One arginine holds the middle of this site. It lies at the end of a target helix, where two acids on the binder's light chain face its positive charge and several neighbouring side chains crowd around it. The target is the UPF0102 protein USCGTAYLOR_00065 from a gammaproteobacterium, and the binder is an antibody Fv, with a heavy chain (HC) and a light chain (LC). All structures and binding outcomes here are computed, not measured, and any of them may be mistaken.

Target sequence: MKTGERGAWAESIALRYLGARGLRLLTRNYRCLAGEIDIVMKDNDTLVFIEVRYRASTDYGSPLETINHTKQTRILKTASHYLLTHRMSTGHAPCRFDVVVVTGVKPCTEWIKAAFQA

Starting binder, HC then LC: VH: EVQLVQSGAEVKKPGASVKVSCKASGYTYTNDFVYWVRQAPGQGLEWIGEIFTSADFINFNEKFKSRATLTVDTSTSTAYLELSSLRSEDTAVYYCARFQGMAYWGQGTLVTVSS VL: DIQMTQSPSSLSASVGDRVTITCKASQNIKDDLAWFQQKPGKAPKGLIRSASTLYSGVPSRFSGSGSGTDFTLTISSLQPEDFATYYCQQFRSFPVTFGQGTKVEIK

Residues are numbered sequentially along each chain. The central arginine is target Arg21. Around it lie target helix residues from Trp9 to Ala20, a strand with Arg24, Leu25 and Arg28, and an edge formed by Pro107 to Glu110. In the starting model, HC mostly covers the helix and the strand, while LC holds the helix end and that edge. Each variant below is compared with the running best, which at first is the starting design.

Is the variant with tyrosine in place of LC Asp31, in the first LC loop, a poorer predicted binder of the target than the running best?

Prediction: Yes, a much poorer binder, so the mutation is dropped. Asp31 forms a salt bridge with target Arg21. Tyrosine has no negative charge to offer that arginine, which probably accounts for the loss. The model finds no reliable placement for the variant, so its new contacts can't be read.

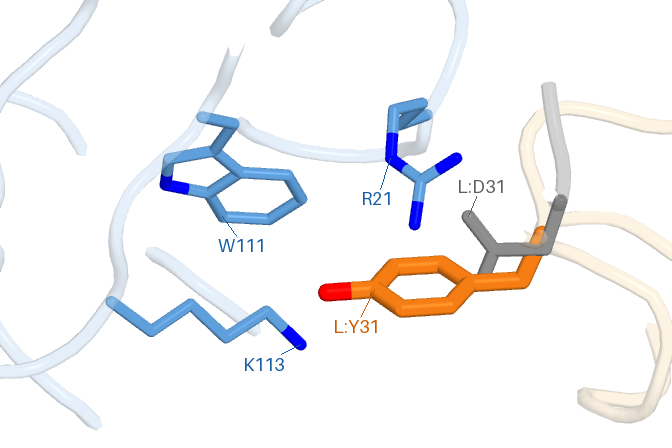
Tyrosine in place of LC Asp31, with target residues Arg21, Trp111 and Lys113; the old side chain is gray, the new one orange and the target's residues blue. Only one of the repeated predictions is pictured each time, with dashes for its possible hydrogen bonds; the description keeps to bonds found in a majority of the models.

True or false: isoleucine in place of LC Val96, in the third LC loop, would cost the binder some of its predicted binding to the target.

Prediction: False; binding is retained at about the same level, and the running best stays as it was. Valine makes only a marginal contact with target Arg16, and isoleucine does the same. Both are nonpolar and similar in size, so a small effect is plausible. Nearby, LC Arg92 gains a backbone-to-backbone hydrogen bond with target Thr109, without a clear overall benefit.

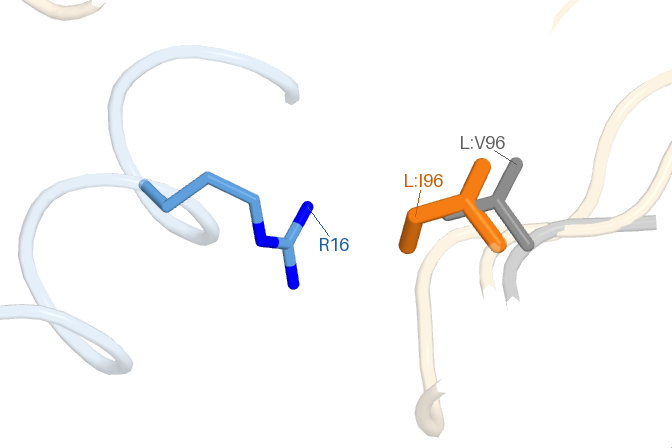
Isoleucine in place of LC Val96, beside target Arg16.

Does isoleucine in place of LC Asp32, also in the first LC loop, weaken predicted binding?

Prediction: Yes, it does, and by a large margin; Asp32 stays. This aspartate has two partners: it hydrogen-bonds to and packs against target Tyr17, and it forms a salt bridge with target Arg21. Isoleucine can pack, but it can supply neither the charge nor the hydrogen bond, a likely reason for the loss. No dependable pose emerges to show what replaces them.

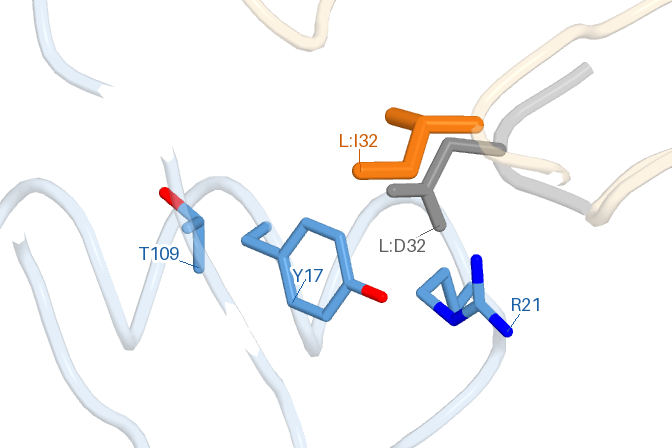
Isoleucine in place of LC Asp32, with target residues Tyr17, Arg21 and Thr109.

Does glutamate in place of LC Val96 strengthen the predicted binding of the binder to the target?

Prediction: No, binding gets much weaker, and valine is kept. An acid near target Arg16 might look attractive, yet the variant has no trustworthy modelled position. Since isoleucine is tolerated here, the spot seems to prefer a nonpolar side chain to a charged one. Valine's slight contact with Arg16 doesn't by itself explain so large a drop.

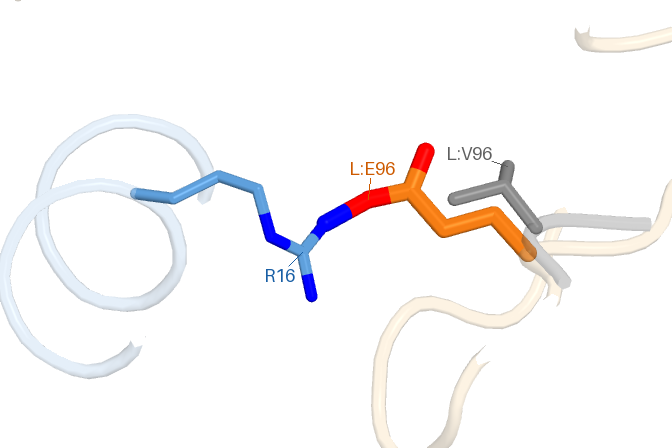
Glutamate in place of LC Val96, beside target Arg16.

Is the variant with three mutations, tyrosine in place of HC Phe57 in the second HC loop, arginine in place of LC Lys30 and tyrosine in place of LC Ser93, a poorer predicted binder of the target than the running best?

Prediction: No, it is a better binder, and all three mutations are carried forward. HC Tyr57 still packs on target Trp9, Ser12 and Ile13, as phenylalanine did. LC Arg30 keeps the salt bridge with target Glu110. LC Tyr93 now packs on target Cys108, where serine only brushed Pro107; its larger aromatic ring may help. HC Phe33 also gains packing on target Leu15. The gain belongs to the trio, since no mutation is tested alone.

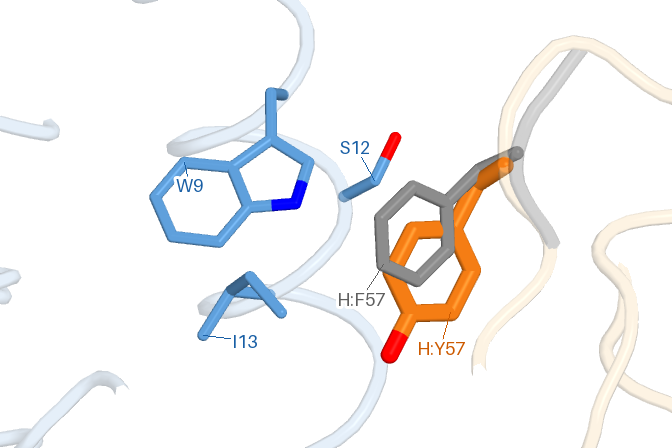
Tyrosine in place of HC Phe57, with target residues Trp9, Ser12 and Ile13.

True or false: isoleucine in place of HC Glu50, glutamate in place of LC Asp32 and glycine in place of LC Tyr55, made together, would cost the binder some of its predicted binding to the target.

Prediction: True, binding is lost, and heavily; none of the three is kept. HC Glu50 packs on target Arg16 and forms a salt bridge with it, which isoleucine cannot do. LC Asp32 serves Tyr17 and Arg21, while LC Tyr55 has only a fleeting contact with Ala20. Losing the charge at HC 50 is a plausible cause, but the trio can't be untangled. Notably, glutamate at LC 32 keeps the negative charge, so this trial doesn't show whether the longer acid is harmful.

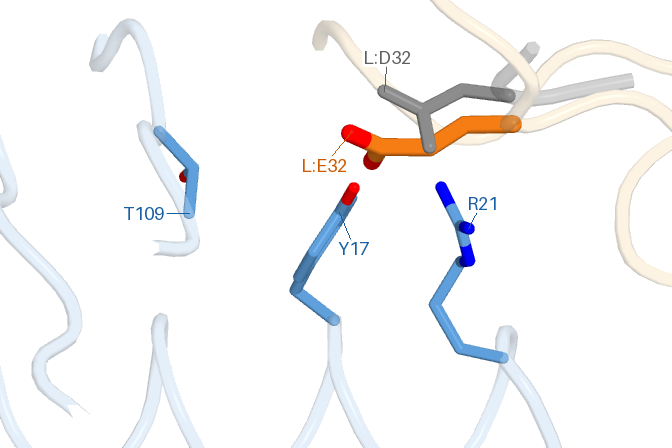
Glutamate in place of LC Asp32, laid onto the earlier design's pose, with target residues Tyr17, Arg21 and Thr109.

Does phenylalanine in place of LC Asp32 weaken predicted binding?

Prediction: Yes, it does, by a wide margin, and aspartate remains. An aromatic ring could in principle suit target Tyr17, but phenylalanine cannot form the salt bridge with Arg21 or the hydrogen bond to Tyr17. As with isoleucine, those missing polar interactions probably matter. Again the modelled complex is too uncertain to reveal new contacts.

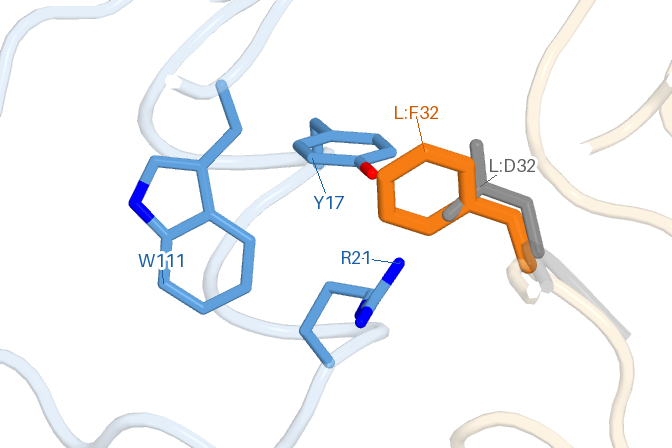
Phenylalanine in place of LC Asp32, laid onto the earlier design's pose, with target residues Tyr17, Arg21 and Trp111.

Does the variant combining leucine in place of HC Tyr35, proline in place of LC Arg30 and asparagine in place of LC Asp31 strengthen the predicted binding of the binder to the target?

Prediction: No, binding gets far weaker, so the running best is unchanged. HC Tyr35 packs on target Arg16, LC Arg30 pairs with Glu110, and LC Asp31 pairs with Arg21. Proline and asparagine are both uncharged, so two salt bridges lose a partner, a likely contribution to the drop. How much each mutation costs remains unknown.

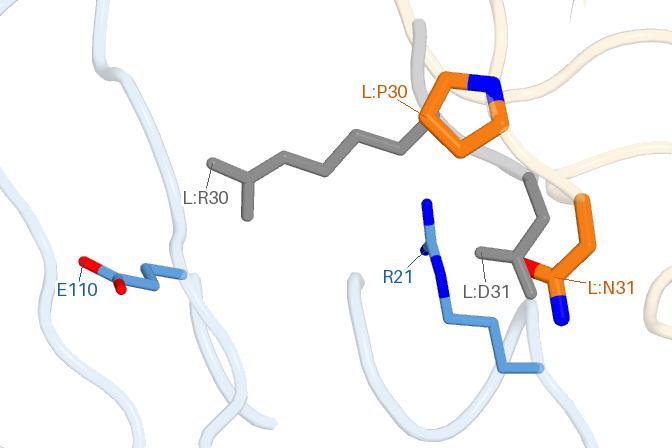
Asparagine in place of LC Asp31 and proline in place of LC Arg30, with target residues Arg21 and Glu110.

Is the variant with isoleucine in place of LC Ser50, in the second LC loop, a poorer predicted binder of the target than the running best?

Prediction: Yes, a much poorer binder; serine stays. Ser50 hydrogen-bonds to target Arg21, and nonpolar isoleucine cannot, leaving only faint contact with Ala20 and Arg21. The disturbance spreads: LC Asp32 loses its hydrogen bond to and packing on Tyr17, and HC Gln100 no longer packs on Arg24. A new hydrogen bond from LC Arg49 to the backbone of Ala20, and a backbone-to-backbone one between LC Phe94 and target Lys106, seem not to make up for this.

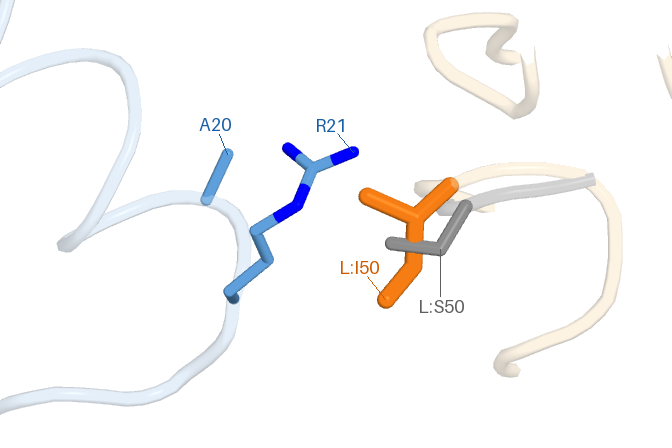
Isoleucine in place of LC Ser50, with the old binder laid onto the new pose and target residues Ala20 and Arg21.

True or false: glycine in place of LC Arg49, a framework residue just before the second LC loop, would cost the binder some of its predicted binding to the target.

Prediction: True, binding is lost, and the loss is large; arginine is retained. The side chain of Arg49 hydrogen-bonds to the backbone of target Arg21 and packs on Arg21 and Gly22. Glycine has no side chain to do either, which likely explains the result. The variant's own pose is too unsure to interpret.

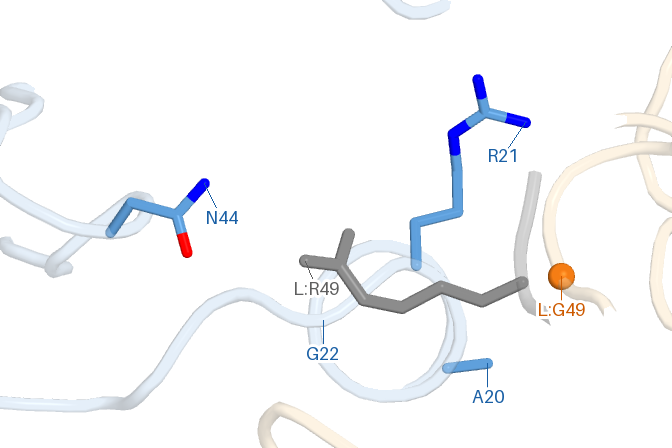
Glycine in place of LC Arg49, with target residues Ala20, Arg21, Gly22 and Asn44.

Do leucine in place of HC Asn31, glutamine in place of HC Phe52 and glutamate in place of LC Arg49, taken together, weaken predicted binding?

Prediction: Yes, they do, severely, and all three are discarded. HC Asn31 only grazes target Leu25 and Arg28, but HC Phe52 packs on Leu15 and Arg28, and LC Arg49 holds Arg21 and Gly22. Reversing the charge at LC 49, close to target Arg21, is a plausible source of trouble. The trial cannot separate it from the swap of an aromatic ring for a polar chain at HC 52.

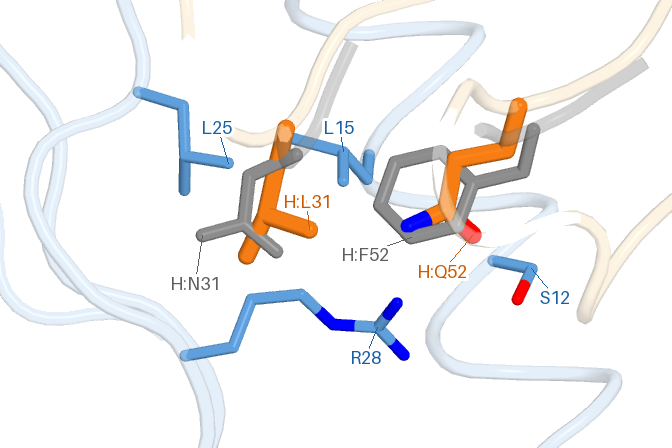
Leucine in place of HC Asn31 and glutamine in place of HC Phe52, laid onto the earlier design's pose, with target residues Ser12, Leu15, Leu25 and Arg28.

Does methionine in place of HC Gln100, in the third HC loop, strengthen the predicted binding of the binder to the target?

Prediction: Yes, it strengthens binding, and methionine joins the running best. Glutamine packs on target Arg24 and hydrogen-bonds to the backbone of Leu25. Methionine gives up that hydrogen bond but packs on Leu15, Gly19, Arg24 and Leu25. A nonpolar chain probably suits this partly greasy patch better. Its neighbour HC Gly101 also gains a backbone-to-backbone hydrogen bond with Gly19.

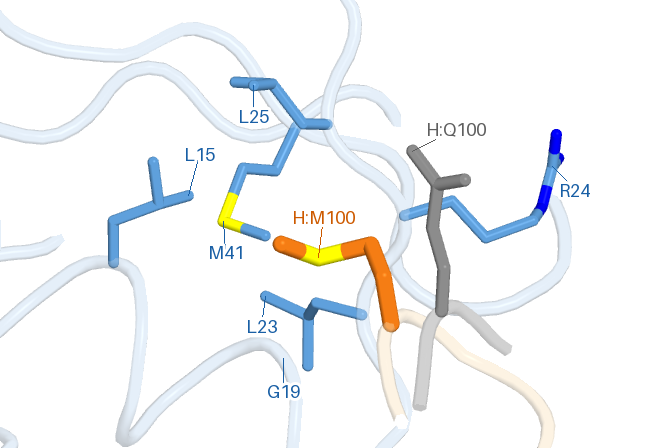
Methionine in place of HC Gln100, with target residues Leu15, Gly19, Leu23, Arg24, Leu25 and Met41.

Is the variant with tryptophan in place of HC Asp56, tyrosine in place of HC Met100 and glutamine in place of LC Arg49 a poorer predicted binder of the target than the running best?

Prediction: Yes, a far poorer binder, and none of these mutations is adopted. HC Asp56 forms a salt bridge with target Arg28, which uncharged tryptophan cannot replace. HC Met100 has its broad packing, and LC Arg49 its hold on Arg21 and Gly22. The lost charge at HC 56 may contribute, but all three sites change at once, so tyrosine at HC 100 can't be judged separately.

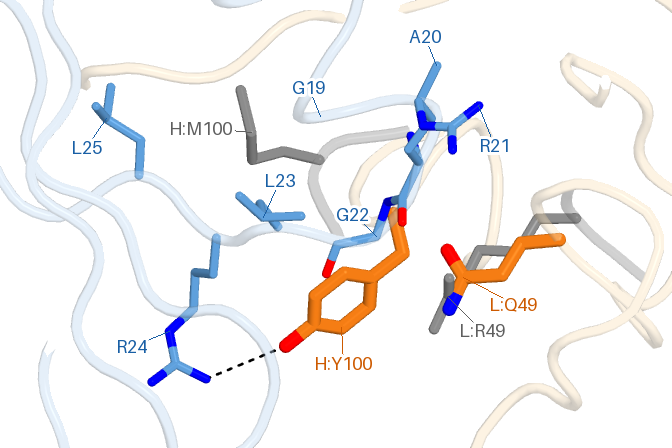
Tyrosine in place of HC Met100 and glutamine in place of LC Arg49, with target residues Gly19, Ala20, Arg21, Gly22, Leu23, Arg24 and Leu25.

True or false: tyrosine in place of LC Phe91, in the third LC loop, would cost the binder some of its predicted binding to the target.

Prediction: True, binding is lost, by a large margin, and phenylalanine stays. Its ring packs on target Tyr17, Ala20 and Arg21, while its backbone hydrogen-bonds to Arg16. Tyrosine keeps an aromatic ring but adds a polar hydroxyl, which may be unwelcome in this packed spot. That is only an inference, because no firm pose shows where the new side chain goes.

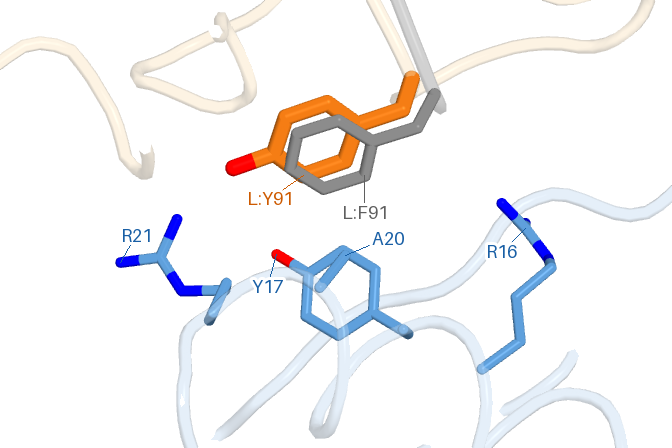
Tyrosine in place of LC Phe91, with target residues Arg16, Tyr17, Ala20 and Arg21.

Does the variant combining alanine in place of HC Phe33, glutamine in place of HC Phe99 and leucine in place of LC Val96 weaken predicted binding?

Prediction: No, binding looks about the same, and the running best is kept. Alanine loses Phe33's packing on target Ser12, Leu15 and Arg16, and Gln99 loses a slight touch on Gly19 and Ala20. LC Leu96 keeps valine's marginal contact with Arg16. HC Phe52 and Tyr57 now pack on Arg16, and HC Met100 reaches Gly22, though it leaves Leu15 and Gly19, and HC Gly101 loses its hydrogen bond with Gly19. The new packing may offset the losses.

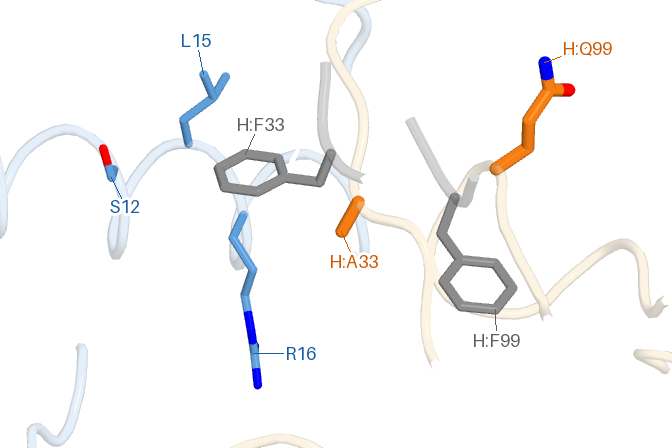
Alanine in place of HC Phe33 and glutamine in place of HC Phe99, with target residues Ser12, Leu15 and Arg16.

Does glutamate in place of HC Met102, late in the third HC loop, strengthen the predicted binding of the binder to the target?

Prediction: Yes, it strengthens binding, and glutamate is carried forward. The contacts don't explain why: neither methionine nor glutamate has a lasting contact with the target. A negative charge could suit a surface rich in arginine, but no modelled salt bridge supports that idea.

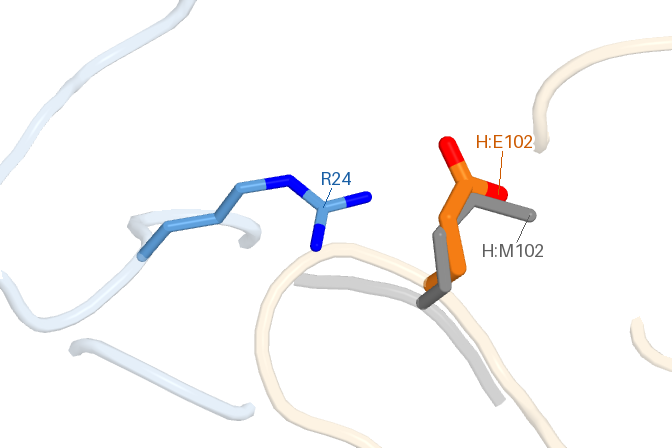
Glutamate in place of HC Met102, with target residue Arg24.

This last variant is the overall best, and it is predicted to bind far better than the starting design. It carries tyrosine at HC 57, methionine at HC 100, glutamate at HC 102, arginine at LC 30 and tyrosine at LC 93.

Final binder, HC then LC: VH: EVQLVQSGAEVKKPGASVKVSCKASGYTYTNDFVYWVRQAPGQGLEWIGEIFTSADYINFNEKFKSRATLTVDTSTSTAYLELSSLRSEDTAVYYCARFMGEAYWGQGTLVTVSS VL: DIQMTQSPSSLSASVGDRVTITCKASQNIRDDLAWFQQKPGKAPKGLIRSASTLYSGVPSRFSGSGSGTDFTLTISSLQPEDFATYYCQQFRYFPVTFGQGTKVEIK

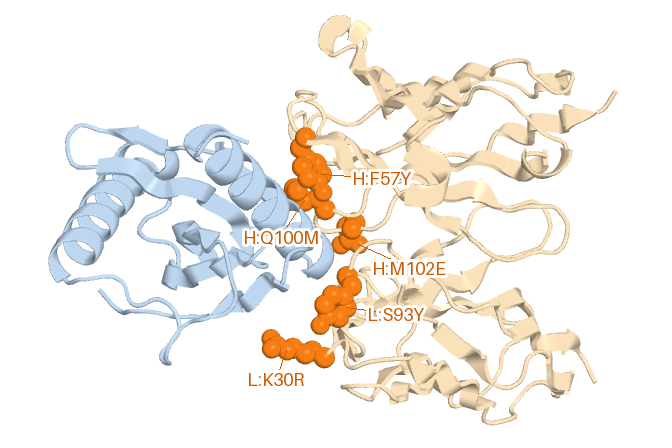
The whole final complex, with the target in pale blue, the binder in pale orange and the side chains that differ from the start as orange spheres.

What does this target want from a binder? The predictions favor acids facing its arginines. LC Asp32 has the clearest support, since two uncharged replacements each fail alone; LC Asp31 fails as tyrosine alone and within a trio as asparagine. HC Glu50 and Asp56 pair with target Arg16 and Arg28, but their importance is tested only in combinations. Around Arg21, the predictions also favor small, polar serine at LC 50 and arginine at LC 49. Glycine fails alone at LC 49, while glutamate and glutamine fail only in company.

Nonpolar side chains suit other places. LC 91 favors phenylalanine over even tyrosine, HC 100 favors methionine over glutamine, and LC 96 accepts isoleucine but not glutamate, with leucine tolerated in a trio. HC Tyr57 covers the Trp9 end of the helix well, and LC Arg30 and Tyr93 sit well at the Cys108 to Glu110 edge, though these three earn their credit together. HC Phe33 packs well yet appears replaceable in at least one combination. The predictions advise against removing charge beside the target's arginines, or placing an acid at LC 96. The benefit of glutamate at HC 102 is worth keeping in mind, but its cause remains open.